# Substitutions in an antibody Fv against an Echinicola nuclear transport factor 2 family protein

Target, a nuclear transport factor 2 family protein from Echinicola: MTEKGKFLKSFNEAFANGDIKTVLDAMTDDVEWVIVGDKTILGKAAVQSELQQMMPKAPLKISLAQIITHGKEAAVSGKIKMKDESLYAFCDTYEFSGFKNPKIKKMVSFVIKVDQTA

Starting Fv, numbered sequentially along each chain: VH: QVQLVQSGAEVRKPGASVTVSCKTSGYTFTDYLIVWVRQAPGQGLEWMGVIDPAFGIPYFAQKFKGRVTLTRDTSTSTVFMELSSLRSDDTAIYYCARDYPPITEVDEDDESAFWGQGTLVTVSS VL: DIVMTQSPLSLPVTPGEAASISCRSSQSLLLPNGDSLLDWYLQKPGQSPQLLIYLASKRDTGVPHRFSGSGSGTEFTLKISRVEAEDVGVYYCMQDYDNYTFGQGTKVEIK

Computed backbone of the complex, before any changes:
Amino acid sequence: MTEKGKFLKSFNEAFANGDIKTVLDAMTDDVEWVIVGDKTILGKAAVQSELQQMMPKAPLKISLAQIITHGKEAAVSGKIKMKDESLYAFCDTYEFSGFKNPKIKKMVSFVIKVDQTA
Amino acid sequence: QVQLVQSGAEVRKPGASVTVSCKTSGYTFTDYLIVWVRQAPGQGLEWMGVIDPAFGIPYFAQKFKGRVTLTRDTSTSTVFMELSSLRSDDTAIYYCARDYPPITEVDEDDESAFWGQGTLVTVSS
Amino acid sequence: DIVMTQSPLSLPVTPGEAASISCRSSQSLLLPNGDSLLDWYLQKPGQSPQLLIYLASKRDTGVPHRFSGSGSGTEFTLKISRVEAEDVGVYYCMQDYDNYTFGQGTKVEIK
């Protein structure tokens, strides 16, 4: 696993744990967060507000499937189970601020509620 | 064992173009970025651009955007830098360098940067 | 662009003495893991640049232990504990936090 892959693993675990400080520290001040089909959130202050409203007070269960990194870009897929037992599959793409700088400049989230049926 | 070997010195007139090649060996070509840096006589080092050789994706310093082209040939493990619309102040030694760390997962991490020998490009009227 | 400012630009030294070169960035180079993206290069006369120090303080393979890097964020120092004749050349700091930017260079020469 690349260093950026390890960084993203920790980032997603922090998200599932409701660790807002760690999540925000991983982002640039001008971060862009696109939640596909929902909204676009611009800047760290706006991301903080969104996280405070959406993040759980107790840890969620997260399962990471693939972590793919190359250059300034990455993708992470997995599933997250909400407290009401609803299951969501996700694929997030990332643009880092540099080839060596792992701070997240842009994140695009594709999130789909998953039913138990095939 | 890692080597970057550049093409020989070039002389051009203002308005022409030049291409410098950088042939790599001793490592997996697509695992590392190749950075281009130049040095005018008696001057410091100046970054020109960088290429991701796996996908051929280049990134340029703003000063050179529109005049520099970076390409690669994976079959020969070679990177090419073309500078167009040459001016006399483009006279410099041009270097390629393999940057660290690798851009993908590799069997052995190599924290070293390796530089080509430099290519003198002289632009004279 | 991140501007890198070196001091001094010229550093005459006597062999066996210590030398110290400062580098300042116009913005923080600090990574979330605590490392700073600052490299030091030496260009000996007639040669290509060679990497000495990466991530502010880590010596590249084969670099003598008399070279040490320190600093974090915006302020960095390269020290040579006992200058040898082979250390003559121009020293550059470089950031690769956002694109690539070199300092002006510090010419170290024997006086």

All structures and changes in binding described here are computational predictions, unconfirmed by measurement.

## VH Y59->F

The first candidate removes the hydroxyl from VH Y59, which rests against target F99. Predicted affinity decreases sharply relative to the starting Fv. No reliable pose emerges, so the hydroxyl appears important, but its role is unclear.

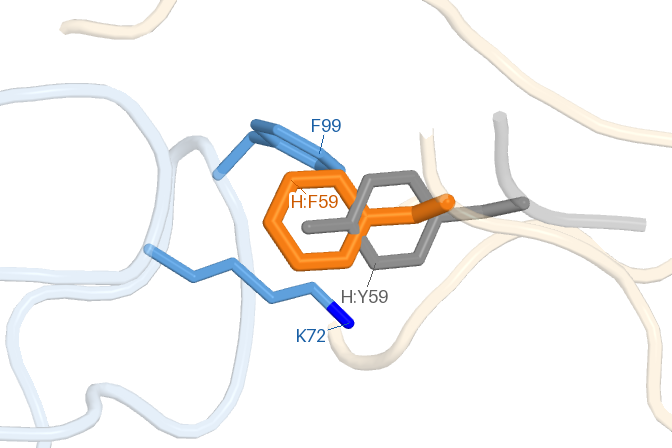
VH Y59->F with target K72 and F99, showing the old side chain in gray, the new in orange and the target in blue. Each close-up shows one of several predicted models, with close polar atoms joined by dashes; the description keeps to bonds found in a majority of the models.

## VH Y59->A and VL P32->R

VH Y59 contacts target F99, while VL P32 sits against target F7, P102 and K103. Replacing both greatly decreases predicted affinity. The binding geometry is uncertain, though losing the tyrosine could alone explain the result.

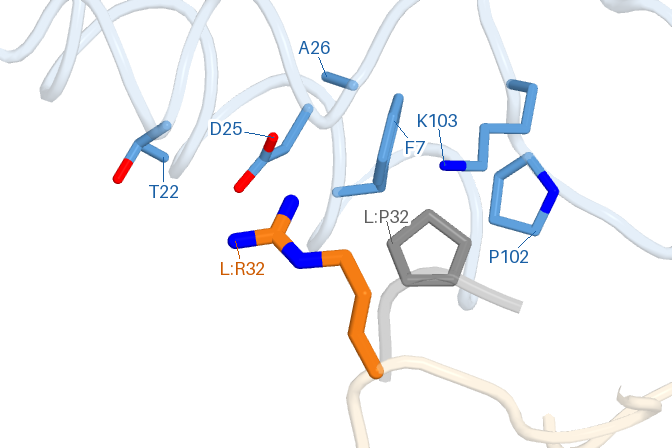
VL P32->R with target F7, T22, D25, A26, P102 and K103.

## VL L37->M

Methionine replaces VL L37, which lies against target K100 and N101. Predicted affinity decreases. The complex cannot be modelled confidently, but branched leucine may fit better than flexible methionine.

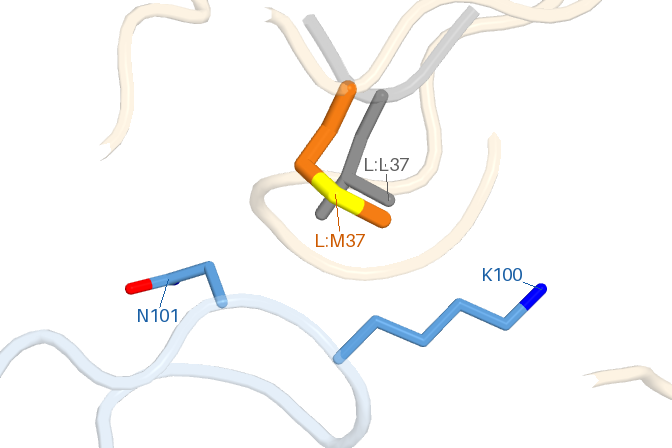
VL L37->M with target K100 and N101.

## VH T104->P and VH E105->G

In CDR-H3, VH T104 grazes target T2 and H70, and VH E105 contacts target M1 and hydrogen-bonds to its backbone. This pair decreases predicted affinity. No dependable pose results; proline and glycine may reshape the loop, and glycine lacks the bonding carboxylate.

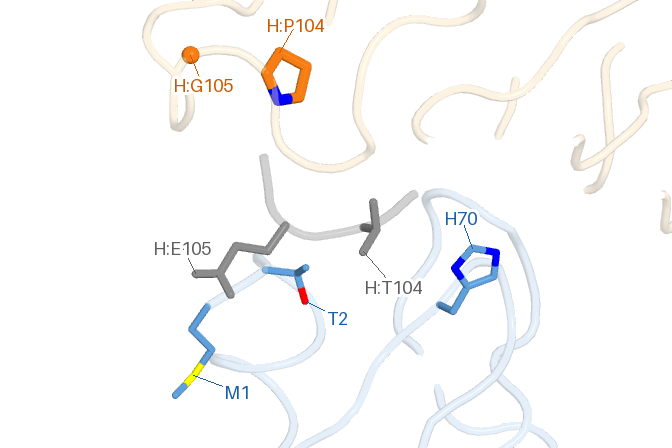
VH T104->P and E105->G, laid onto the earlier design's pose, with target M1, T2 and H70.

## VH P102->D, VH D110->S and VH E111->V

None of these CDR-H3 residues consistently touches the target. With all three replaced, predicted affinity is essentially unchanged, and the starting Fv remains the current lead. VH D102 brushes target T2, K4 and F99. The loop loses contacts with target K100 and H70, perhaps offset by VH V50 meeting target F99 and VH I103 meeting target E3.

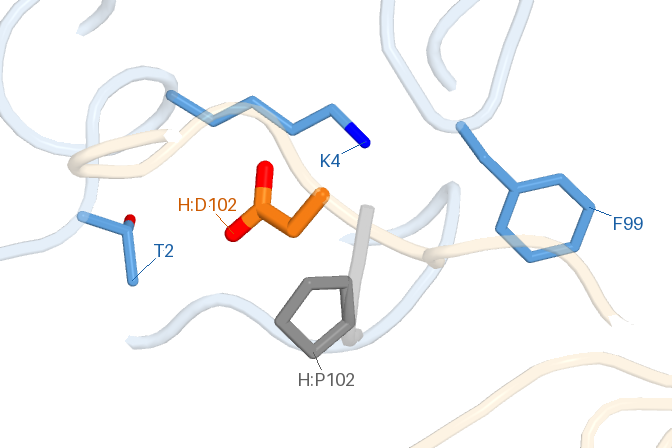
VH P102->D with target T2, K4 and F99, the old binder laid onto the new pose.

## VH Y100->M

VH Y100 hydrogen-bonds through its backbone to target K100. With methionine here, predicted affinity decreases. The pose is unresolved, although the ring may help position the loop for that bond.

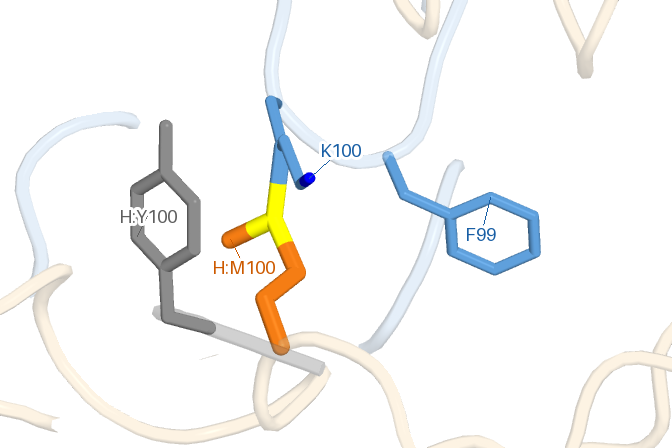
VH Y100->M with target F99 and K100.

## VH D52->N and VL L37->Y

VH D52 touches and hydrogen-bonds to target H70, while VL L37 contacts target K100 and N101. A large decrease in predicted affinity follows their replacement. Without a trustworthy pose, the effects of lost charge and added bulk remain speculative and inseparable.

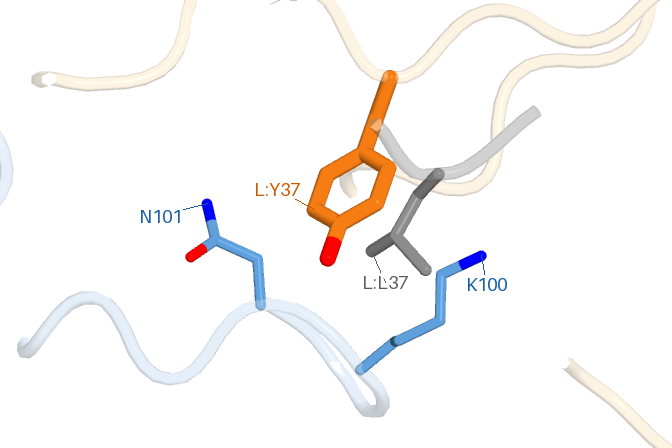
VL L37->Y with target K100 and N101.

## VH I57->K, VH E105->D and VL D96->S

VH I57 has no stable target contact, VH E105 bonds to the backbone of target M1, and VL D96 forms a salt bridge with target K100. Predicted affinity increases, making this candidate the current lead. VH D105 preserves the interactions with target M1, VL S96 hydrogen-bonds to target K100, and VH K57 makes no persistent contact. These contacts do not explain the gain or single out a substitution.

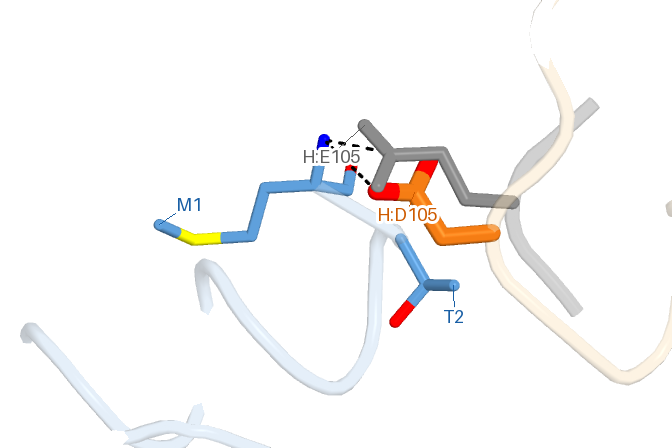
VH E105->D with target M1 and T2.

## VH T30->N and VH I103->Y

VH T30 skims target H70. VH I103 lies against target H70 and G71, sharing a main-chain hydrogen bond with the latter. Predicted affinity decreases steeply. In a shifted pose, VH N30 has no lasting contact and VH Y103 only grazes target T2 and F99, suggesting that tyrosine is too bulky for isoleucine's site.

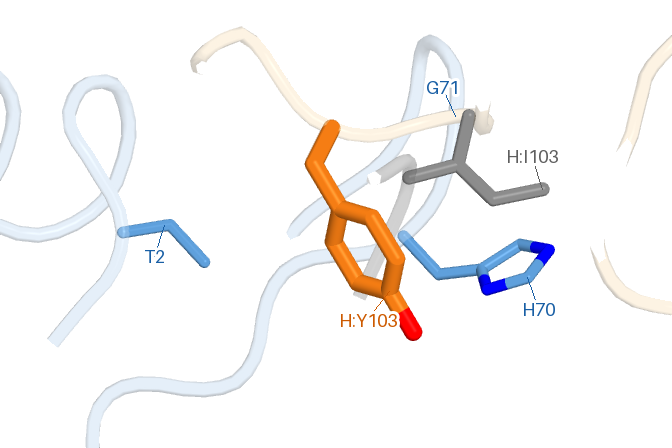
VH I103->Y with target T2, H70 and G71.

## VH P102->D and VH D110->S

Neither original residue contacts the target consistently. Together, the substitutions decrease predicted affinity. The pose moves, with VH D102 lightly touching target T2, E3, K4, F99 and K100. Neighboring residues again lose contacts with target K100 and H70, possibly because proline holds CDR-H3 in shape.

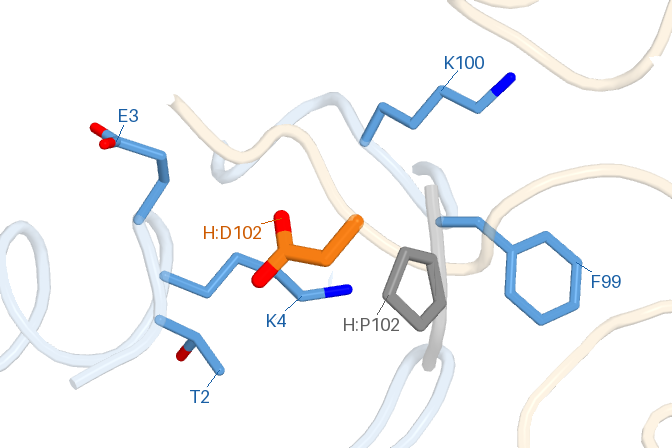
VH P102->D with target T2, E3, K4, F99 and K100, the old binder laid onto the new pose.

## VH P102->D, VH E111->V and VL L37->Y

Of these residues, only VL L37 steadily engages the target, at K100. Predicted affinity decreases. VL Y37 keeps that contact, but the pose shifts, and VH I103 loses its contact with target H70 and its bond to target G71. A disturbed CDR-H3 is a plausible cause.

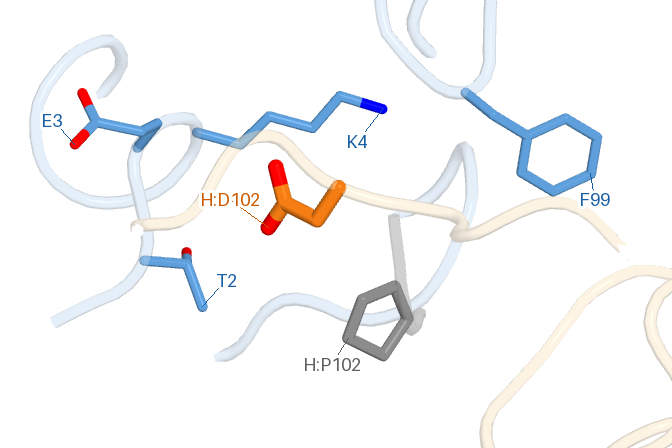
VH P102->D with target T2, E3, K4 and F99, the old binder laid onto the new pose.

## VH L33->I

VH L33, in CDR-H1, rests on target F99. Isoleucine increases predicted affinity and is carried into the current lead. VH I33 retains the contact, and VH V50 and I103 now join it around the ring. Moving the side-chain branch probably tightens this hydrophobic cluster, outweighing lost hydrogen bonds to target K100 and N101.

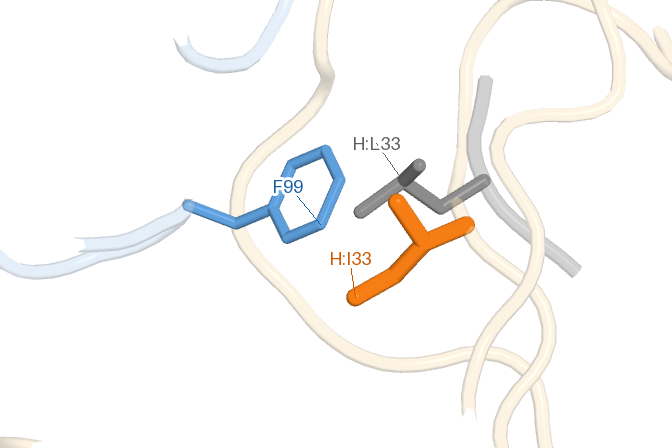
VH L33->I with target F99.

## VH Y100->E and VL L37->Y

Both original residues now lie against target K100, and VL L37 also touches target N101. The candidate shows a large decrease in predicted affinity. VH E100 bonds to target K100 through its backbone without forming a salt bridge, while VL Y37 loses target N101. Either substitution could be responsible, since methionine was unfavorable at both positions.

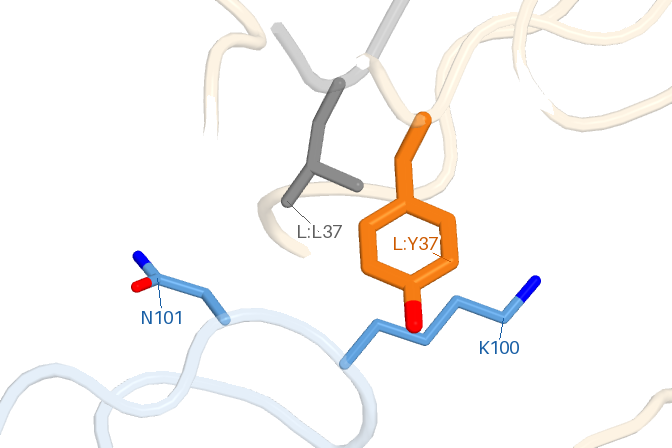
VL L37->Y with target K100 and N101.

## VH D110->S, VL D60->Y and VL N99->D

All three original residues lack stable target contacts. Predicted affinity decreases strongly. The Fv repositions, with VL D99 forming a salt bridge to target K72 and a main-chain hydrogen bond to target S97. VH I103 meanwhile leaves target G71, which may cost more than the new bonds supply.

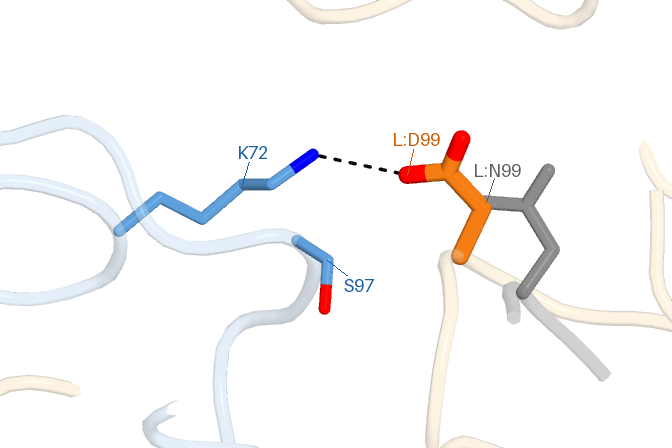
VL N99->D with target K72 and S97.

## VH I103->V and VH V106->D

VH I103 contacts target H70, G71 and F99, whereas VH V106 has no consistent partner on the target. Changing both decreases predicted affinity sharply. VH V103 preserves isoleucine's contacts, but VH D105 loses target M1. The added neighboring charge may displace it, or the smaller valine may fill its site less well.

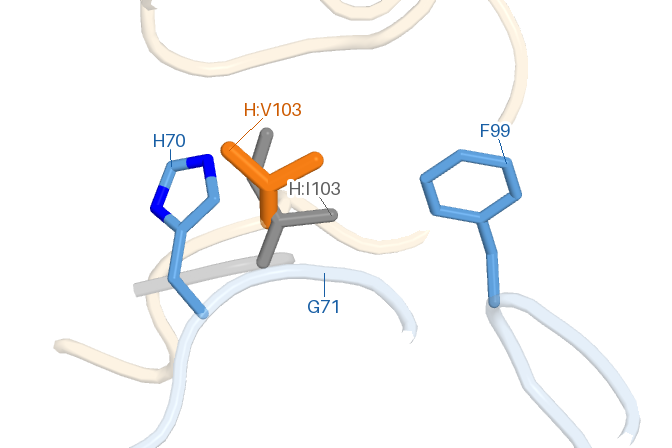
VH I103->V with target H70, G71 and F99.

## VL L31->A and VL N99->D

VL L31 sits against target N101 and P102, while VL N99 makes no persistent contact. Predicted affinity increases, and the candidate becomes the current lead. VL A31 only brushes leucine's former partners, and VL D99 forms no stable contact. However, VL P32 gains target A26 and P102, and VL N33 gains target F7. Alanine may let CDR-L1 settle closer, although neither substitution is tested alone.

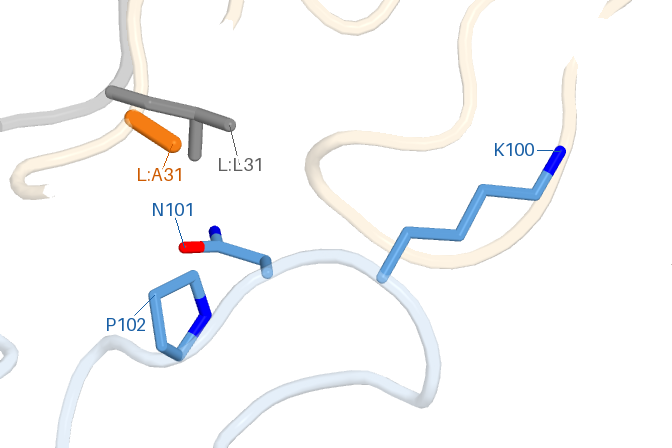
VL L31->A with target K100, N101 and P102.

## Combined substitutions: VH L33->I, I57->K, E105->D and VL L31->A, D96->S, N99->D

The best design overall, with a large increase in predicted affinity over the start: VH: QVQLVQSGAEVRKPGASVTVSCKTSGYTFTDYIIVWVRQAPGQGLEWMGVIDPAFGKPYFAQKFKGRVTLTRDTSTSTVFMELSSLRSDDTAIYYCARDYPPITDVDEDDESAFWGQGTLVTVSS VL: DIVMTQSPLSLPVTPGEAASISCRSSQSLLAPNGDSLLDWYLQKPGQSPQLLIYLASKRDTGVPHRFSGSGSGTEFTLKISRVEAEDVGVYYCMQSYDDYTFGQGTKVEIK

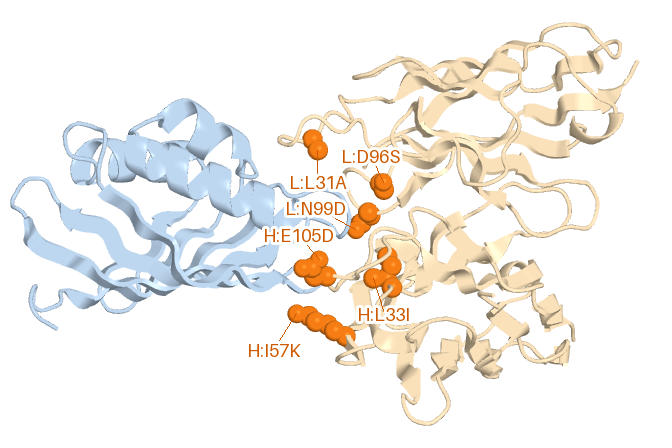
The whole final complex, with the target pale blue, the binder pale orange and side chains that differ from the start as orange spheres.

The predictions favor a binder that surrounds the target's F99–K103 loop while holding target H70 and G71. Target F99 suits hydrophobic partners: VH I33, V50, Y59 and I103. Target K100 suits both carboxylates, from VH D99 and VL D39, and nonpolar surfaces, from VH Y100, VH P101 and VL L37.

Target H70 takes a hydrogen bond from VH D52 and aromatic contact from VH F55, while VH I103 pairs with the backbone of target G71. Elsewhere, acidic VH D105 bonds to target M1, VH K57 forms a salt bridge with target E73 in the final model, and VL Y97 engages target N101 and K103. A small residue at VL 31 appears to help VL P32 and N33 cover target F7 and P102.

The predictions disfavor trimming VH Y59 or replacing VH Y100 or VL L37. On evidence from combined substitutions only, they also argue against resizing VH I103 or disturbing the surrounding loop, even when new polar contacts appear elsewhere.